A phenylalanine in a loop marked this site on TsaE, the tRNA threonylcarbamoyladenosine biosynthesis protein of a Candidatus Saccharibacteria bacterium. The site also took in strand residues and a helix bearing isoleucines and glutamates. The binder was an 86-residue helical minibinder. All structures and binding outcomes here were computed, not measured.

Target sequence: MEHMCTEKTWQMQSTSSADTEALGERVGARLKGGEVLELLSDLGGGKTTFVRGLARGAGSTDAVASPTFTISREYRASKYTIVHFDFYRLDEPGIIAEELREVINDPLSVVVIEWGDIVQDVLPQQRLSLHIAQTGDETRDITCQYAPELAYLLAGEKQ

Starting binder: GLTEADRAKIEDILRIVKRQLDYAAEDLKEFDDPEDIDAAEKQMKIFMRRMFRMASPEMQAEIRKDFERLDKMRREIFDAARRRLQ

This is the structural model for those sequences.
């Protein structure tokens, strides 16, 4: 019987936007549907670069861009849809919290959240949180915190 | 009819759509490519449809004229952005 443990941590240094996008692509290739990913960084920190890789790795050909004023965008893959939320322009979630809850509970959706401070109470504990900290012009430190059940998303990575 | 909770939900839907249209009008000033404007309008139409569908059929009947006005506002905003680039 496998025992559930405390949240896991994984880290890497990305030396370019290509490295960040490549990580996204590897994680995207491992998505099964139903995952929730939270992305944390400053503006321009690489969140959308990661999502571009993620969508491509999942097999989507849809164009990836920050949702901005539409709050969310969808990227269709063969078995599920990636629903990409960006709460930068929203002061309070309002009815969007109801939409988010529905999508989070949909096994045919993968939810990716930027700027999720205002929706923390909606986010499940069983999620992957990816922190991107800028360390240079092209370099980033990437830290993932995740429930052990999500370890498969990082299965090709050093850990 | 509509309950007090239904009316609050309606007000929230209309407020959020109107605010996001206002943000679009401001953000579109920075757009330099007509293809990007067209793509953004497609996404706004999808967003507005999602917001409308969050309402029950009874609520939808109540706000249909409001959404027609919001739909017109969307067209005006995006048409103006396209004209700016010509």
């Amino acid at each position: 019987m496998e025992h559930m443990c405390t949240e896991k941590t994984w880290q890497m240094q990305s030396t370019s936007s290509a490295d960040t996008e490549a990580l996204g692509e590897r994680v995207g290739a491992r998505l099964k549907g139903g995952e929730v990913l939270e992305l944390l960084s400053d503006l321009g920190g690489g969140k959308t670069t990661f999502v571009r890789g993620l969508a491509r790795g999942a097999g989507s050909t849809d164009a990836v861009a920050s949702p901005t004023f539409t709050i969310s965008r969808e990227y269709r893959a063969s078995k599920y849809t990636i629903v990409h939320f960006d709460f930068y322009r929203l002061d309070e979630p309002g009815i969007i919290a109801e939409e988010l809850r529905e999508v989070i509970n949909d096994p045919l959706s993968v939810v990716v959240i930027e700027w999720g401070d205002i929706v923390q109470d909606v986010l499940p504990q069983q999620r992957l949180s990816l922190h991107i900290a800028q360390t240079g012009d092209e370099t980033r430190d990437i830290t993932c915190q995740y429930a052990p059940e999500l370890a498969y998303l990082l299965a090709g990575e050093k850990q | 009819g509509l309950t007090e909770a239904d009316r609050a939900k309606i007000e929230d839907i209309l407020r959020i759509v109107k605010r996001q249209l206002d943000y679009a009008a401001e953000d579109l000033k920075e757009f330099d490519d007509p293809e990007d404007i067209d793509a953004a309008e497609k996404q706004m139409k999808i967003f507005m449809r999602r917001m409308f569908r969050m309402a029950s059929p009874e609520m939808q009947a109540e706000i249909r004229k409001d959404f027609e006005r919001l739909d017109k506002m969307r067209r005006e905003i995006f048409d103006a952005a396209r004209r700016r680039l010509q």

Step 1 changed glutamine 43 to leucine and phenylalanine 47 to tyrosine in the binder's second helix. Gln43 had rested against target Arg73, and Phe47 against target Thr70 and Ile71. Compared with the start, the pair produced looser predicted binding. The variant could not be placed reliably, leaving unclear whether the lost amide or the added hydroxyl mattered.

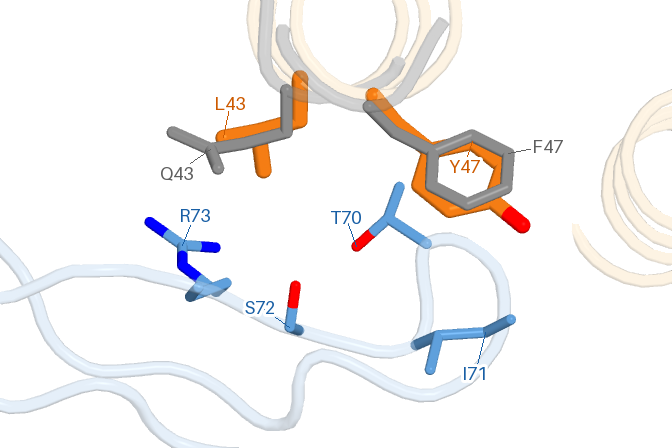
Glutamine 43 to leucine and phenylalanine 47 to tyrosine beside target Thr70, Ile71 and Arg73, with old side chains gray, new ones orange and target residues blue. Only one of the repeated predictions is pictured each time, with dashes for its possible hydrogen bonds; the text counts only contacts that most of the models share.

Step 2 changed methionine 44 to phenylalanine in the second helix and lysine 65 to glutamate in the third. Met44 had touched target Phe69 and Thr70; Lys65 had no steady partner. The variant was predicted to bind better and became the working design. Phe44 kept the same neighbors, while Glu65 stayed off the target. An aromatic ring may have suited target Phe69, though neither replacement was tested alone.

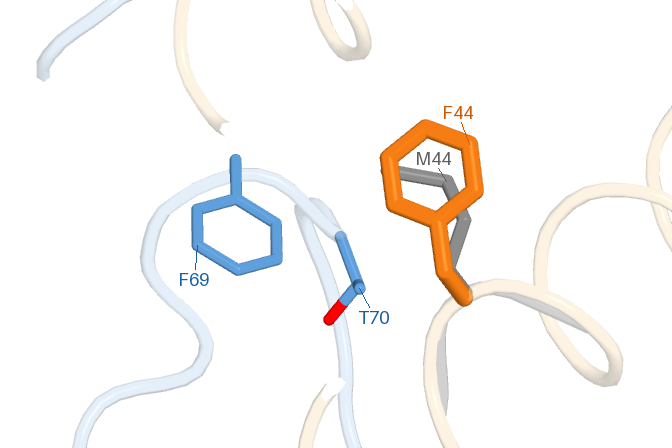
Methionine 44 to phenylalanine beside target Phe69 and Thr70.

Step 3 changed aspartate 12 to glutamate and arginine 19 to lysine in the first helix. Asp12 had lain against target Gly94 and Ile95, hydrogen bonding to the latter's backbone; Arg19 had grazed target Arg89 and Asp91. Predicted affinity stayed about the same, and the pair was not kept. Glu12 preserved the old contacts, and Lys19 formed a salt bridge with target Asp91, to no evident net benefit.

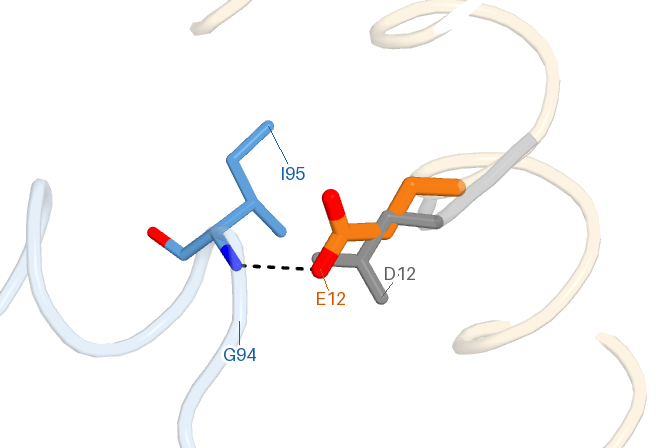
Aspartate 12 to glutamate beside target Gly94 and Ile95.

Step 4 changed aspartate 12 to tyrosine, at that backbone hydrogen bond, and phenylalanine 78 to histidine, where the third helix met target Phe69. The complex was predicted to be far looser than with the working design. No dependable arrangement emerged. Losing the carboxylate or making the ring more polar could each have been responsible.

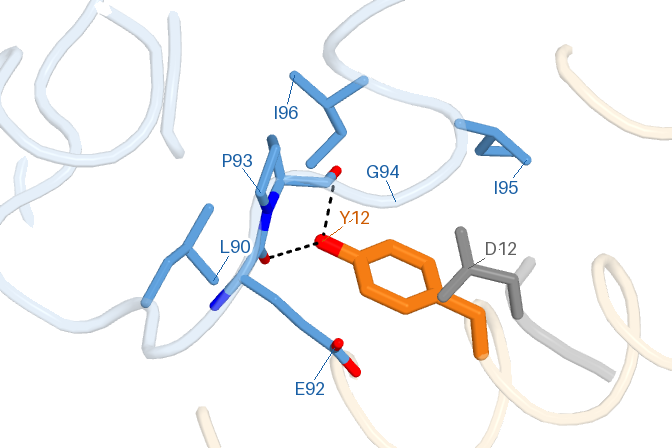
Aspartate 12 to tyrosine near target Gly94, Ile95 and Ile96.

Step 5 changed alanine 40 to lysine and methionine 51 to aspartate. These second-helix residues had touched target Phe69 and Ile96, respectively. The replacements produced much looser predicted binding. The binder found no settled position, plausibly because both put charges against nonpolar side chains.

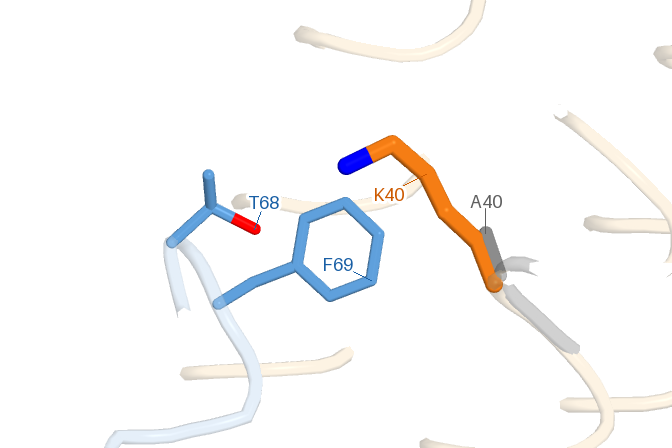
Alanine 40 to lysine, overlaid on the earlier design's pose, near target Thr68 and Phe69.

Step 6 changed tyrosine 23 to phenylalanine in the first helix and arginine 50 to isoleucine in the second. Tyr23 had leaned on target Arg89; Arg50 had a hydrogen bond to target Ser72 and a salt bridge with target Glu99. The variant was predicted to bind far worse. Its placement was uncertain, but isoleucine could supply neither of arginine's polar interactions.

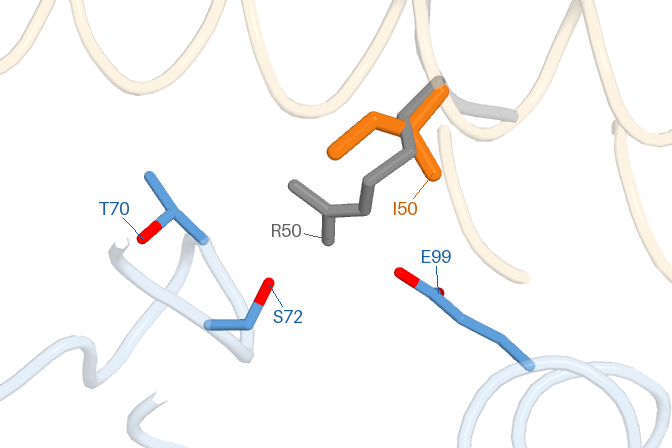
Arginine 50 to isoleucine near target Thr70, Ser72 and Glu99.

Step 7 changed aspartate 12 to glutamate alone, beside target Gly94 and Ile95. This improved predicted affinity and was carried forward. Glu12 retained the backbone hydrogen bond, while binder Leu28 and Phe31 reached target Phe69, and binder Gln43 reached target Thr70. The longer side chain may have let the binder settle more closely. In hindsight, Lys19 had probably offset this benefit in step 3.

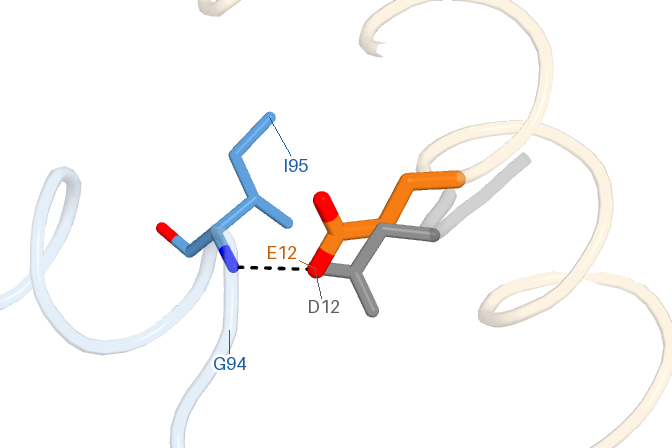
Aspartate 12 to glutamate next to target Gly94 and Ile95.

Step 8 changed phenylalanine 44 to tyrosine and arginine 50 to tyrosine. Phe44 had contacted target Phe69 and Thr70, while Arg50 had bonded to target Ser72 and paired with target Glu74 and Glu99. The modelled complex was far looser. It lacked a reliable geometry; removing the positive charge between the glutamates was one plausible cause, and burying a hydroxyl at position 44 another.

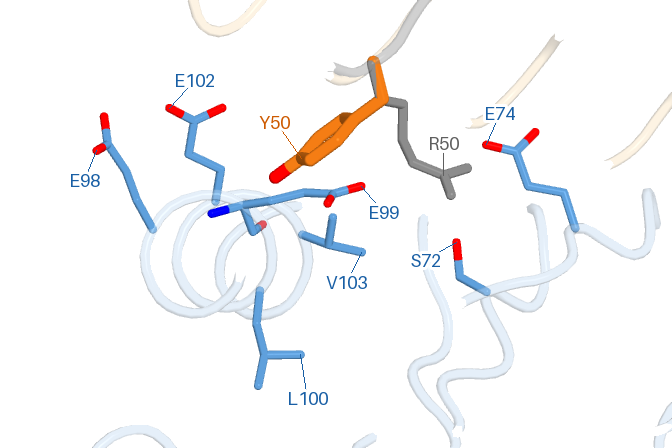
Arginine 50 to tyrosine, overlaid on the earlier design's pose, near target Ser72, Glu74 and Glu99.

Step 9 changed phenylalanine 47 to valine, where the ring had covered target Thr70 and Ile71. The replacement produced looser predicted binding than the working design. Val47 only brushed target Thr70 and Ser72, and binder Gln43 lost its hydrogen bond to the backbone of target Glu74, bonding to that of Ser72 instead. Valine was probably too short to fill the ring's space.

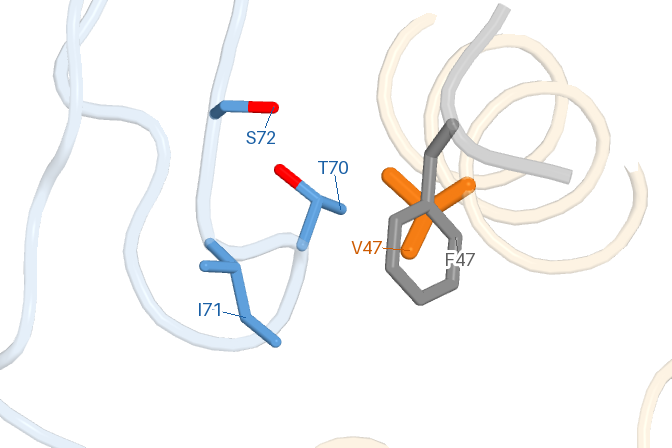
Phenylalanine 47 to valine beside target Thr70, Ile71 and Ser72.

Step 10 changed phenylalanine 78 to glutamine, at its contact with target Phe69. The variant was predicted to bind far worse. No trustworthy pose resulted, as with histidine there in step 4. The position seemed to need a nonpolar ring, whether to meet the target or to support the binder's own fold.

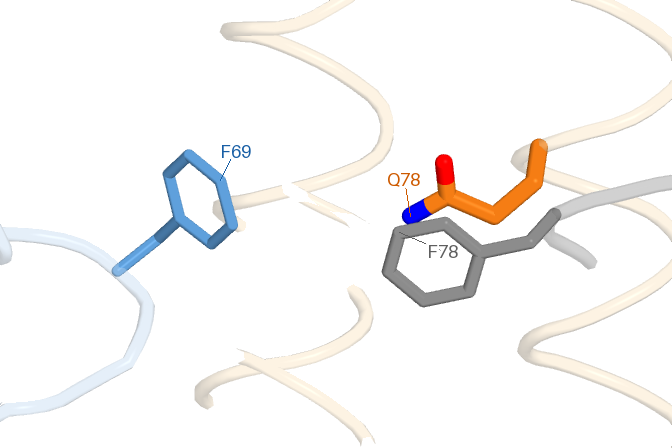
Phenylalanine 78 to glutamine beside target Phe69.

Step 11 changed isoleucine 13 to leucine and glutamine 43 to tyrosine. First-helix Ile13 had touched target Ile95; Gln43 had met target Thr70, Arg73 and the Glu74 backbone. The pair weakened predicted affinity. Both new residues kept those contacts, which left the result largely unexplained, although binder Gln20 lost its packing against target Phe69, and binder Phe47 against target Thr70.

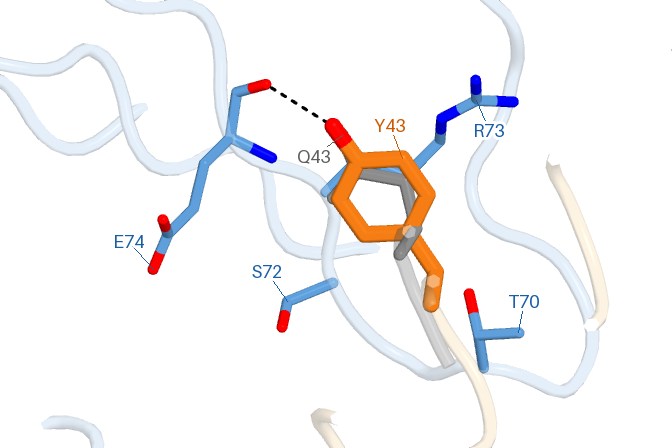
Glutamine 43 to tyrosine near target Thr70, Arg73 and Glu74.

Step 12 changed lysine 9 to arginine and phenylalanine 47 to asparagine. First-helix Lys9 had lain along target Ile95 and paired with target Glu98; Phe47 had covered target Thr70 and Ile71. The complex was expected to be looser. Arg9 kept lysine's interactions, but Asn47 missed target Ile71, and binder Leu28 and Phe31 left target Phe69. As with valine, losing the large ring was the likelier cause.

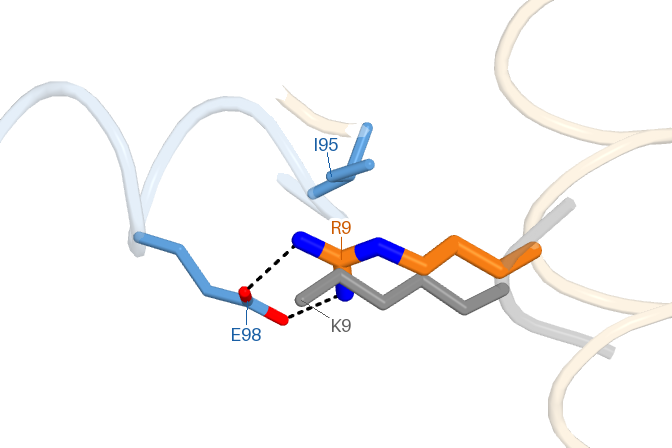
Lysine 9 to arginine beside target Ile95 and Glu98.

Step 13 changed isoleucine 16 to leucine and tyrosine 23 to tryptophan, both in the first helix. Ile16 had skimmed target Ile71, Ile95 and Ile96, and Tyr23 target Phe69 and Arg89. Together they produced much tighter predicted binding and entered the working design. Leu16 nestled against target Ile71 and Ile96, while Trp23 spanned target Phe69, Ile71 and Arg89. Binder Gln20 also gained a hydrogen bond to the backbone of target Thr70. Leucine's different branching and the broader indole ring probably filled loosely packed space, though their shares were not separated.

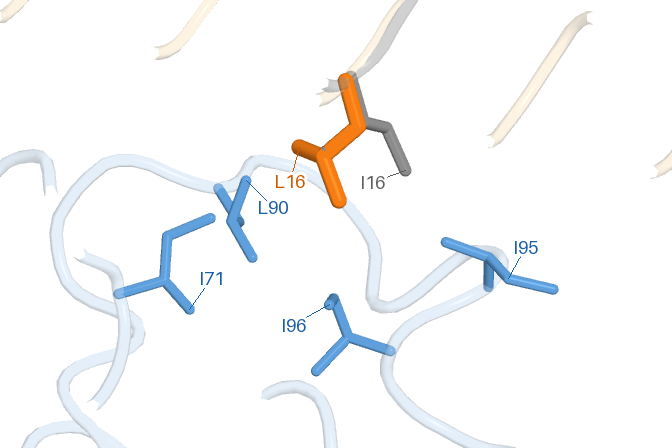
Isoleucine 16 to leucine among target Ile71, Leu90, Ile95 and Ile96.

Step 14 changed phenylalanine 31 to lysine and arginine 50 to tryptophan. Phe31, in a binder loop, had touched target Phe69; Arg50 had bridged target Glu74 and Glu99. The variant was predicted to bind far worse. Lys31 made no lasting contact, and binder Lys9 lost its partners. Trp50 lay against target Ile71, Ser72, Ile96 and Glu99, but this packing apparently could not repay the lost salt bridges and aromatic contact.

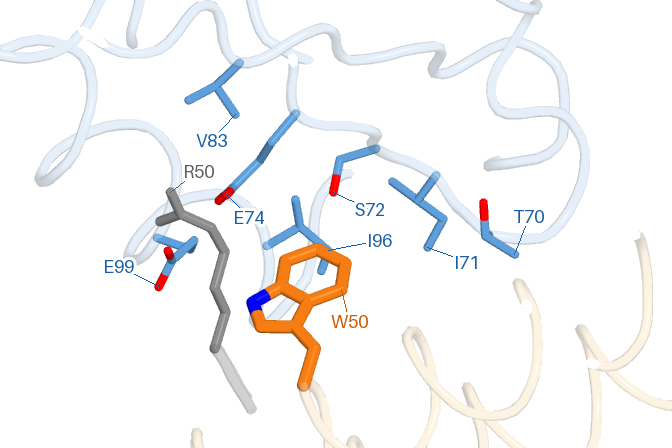
Arginine 50 to tryptophan among target Ile71, Ser72, Glu74, Ile96 and Glu99.

Step 15 changed aspartate 27 to tryptophan and methionine 51 to phenylalanine. First-helix Asp27 had touched target Phe69 and formed a salt bridge with target Arg89; Met51 had contacted target Ile96 and Glu99. Predicted affinity fell sharply. No clear binding mode remained, perhaps because the charge pair was gone or the rigid rings crowded the interface.

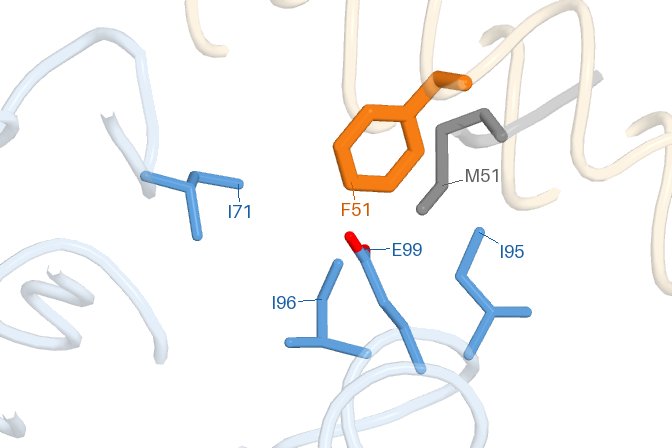
Methionine 51 to phenylalanine near target Ile71, Ile95, Ile96 and Glu99.

Step 16 changed tryptophan 23 to tyrosine and lysine 42 to glutamate. Trp23 had spanned target Phe69, Ile71 and Arg89, and second-helix Lys42 had paired with target Asp62. The complex was predicted to be far looser. Tyr23 held only target Arg89, and Glu42 had no steady partner. Both the smaller ring and the charge reversal could have contributed.

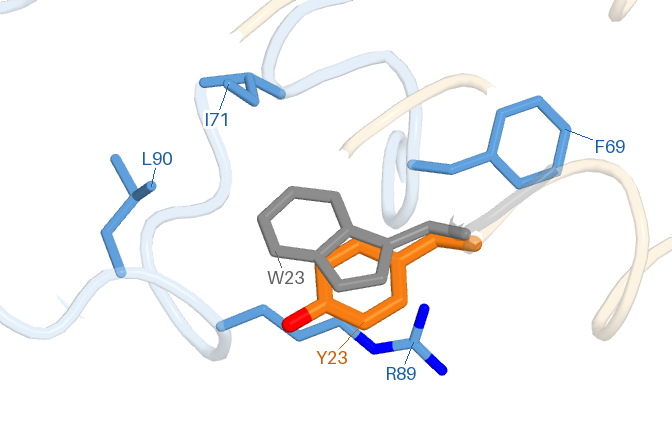
Tryptophan 23 to tyrosine near target Phe69, Ile71 and Arg89.

Step 17 again changed tryptophan 23 to tyrosine, now with isoleucine 46 to alanine, where the second helix had rested on target Glu74. This produced much looser predicted binding. Ala46 fell short of the target, and Tyr23 again kept only target Arg89. The repeated loss suggested that the indole mattered, although a second replacement accompanied it each time.

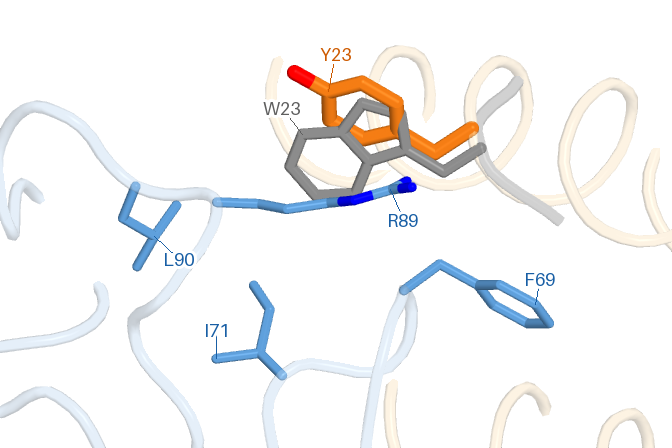
Tryptophan 23 to tyrosine among target Phe69, Ile71, Arg89 and Leu90.

The best design was that of step 13, predicted to bind far better than the start. It carried Glu12, Leu16, Trp23, Phe44 and Glu65.

Final binder: GLTEADRAKIEEILRLVKRQLDWAAEDLKEFDDPEDIDAAEKQFKIFMRRMFRMASPEMQAEIREDFERLDKMRREIFDAARRRLQ

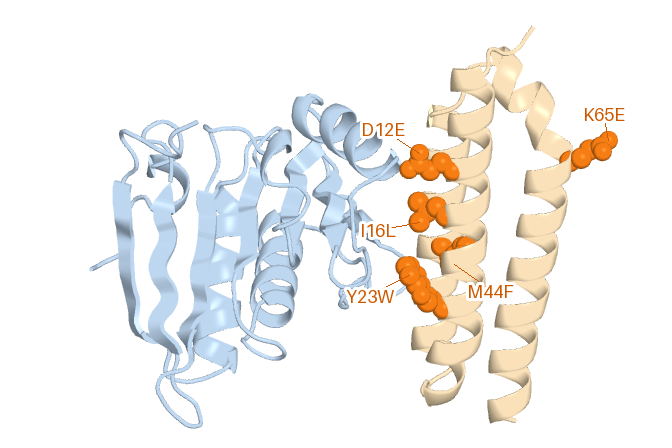
The whole final complex, with the target pale blue, the binder pale orange and side chains that differ from the start as orange spheres.

The predictions favored a binder that enclosed target Phe69 in nonpolar side chains: Trp23, Phe31, Phe44 and Phe78, with Leu28 and the small Ala24 and Ala40. Target Ile71, Ile95 and Ile96 were best covered by binder Leu16, Phe47, Met51 and Met54. Around this core, the favored design matched charges, setting binder Arg50 against target Glu74 and Glu99, binder Asp27 against Arg89, binder Lys9 against Glu98 and binder Lys42 against Asp62. Its Glu12, Gln20 and Gln43 hydrogen bonded to the target backbone. Single replacements gave the firmest support to glutamate at 12 and phenylalanine at 47 and 78. The paired ones argued, less directly, against putting charges on the nonpolar patches, shrinking Trp23, or trading salt bridges for hydrophobic bulk.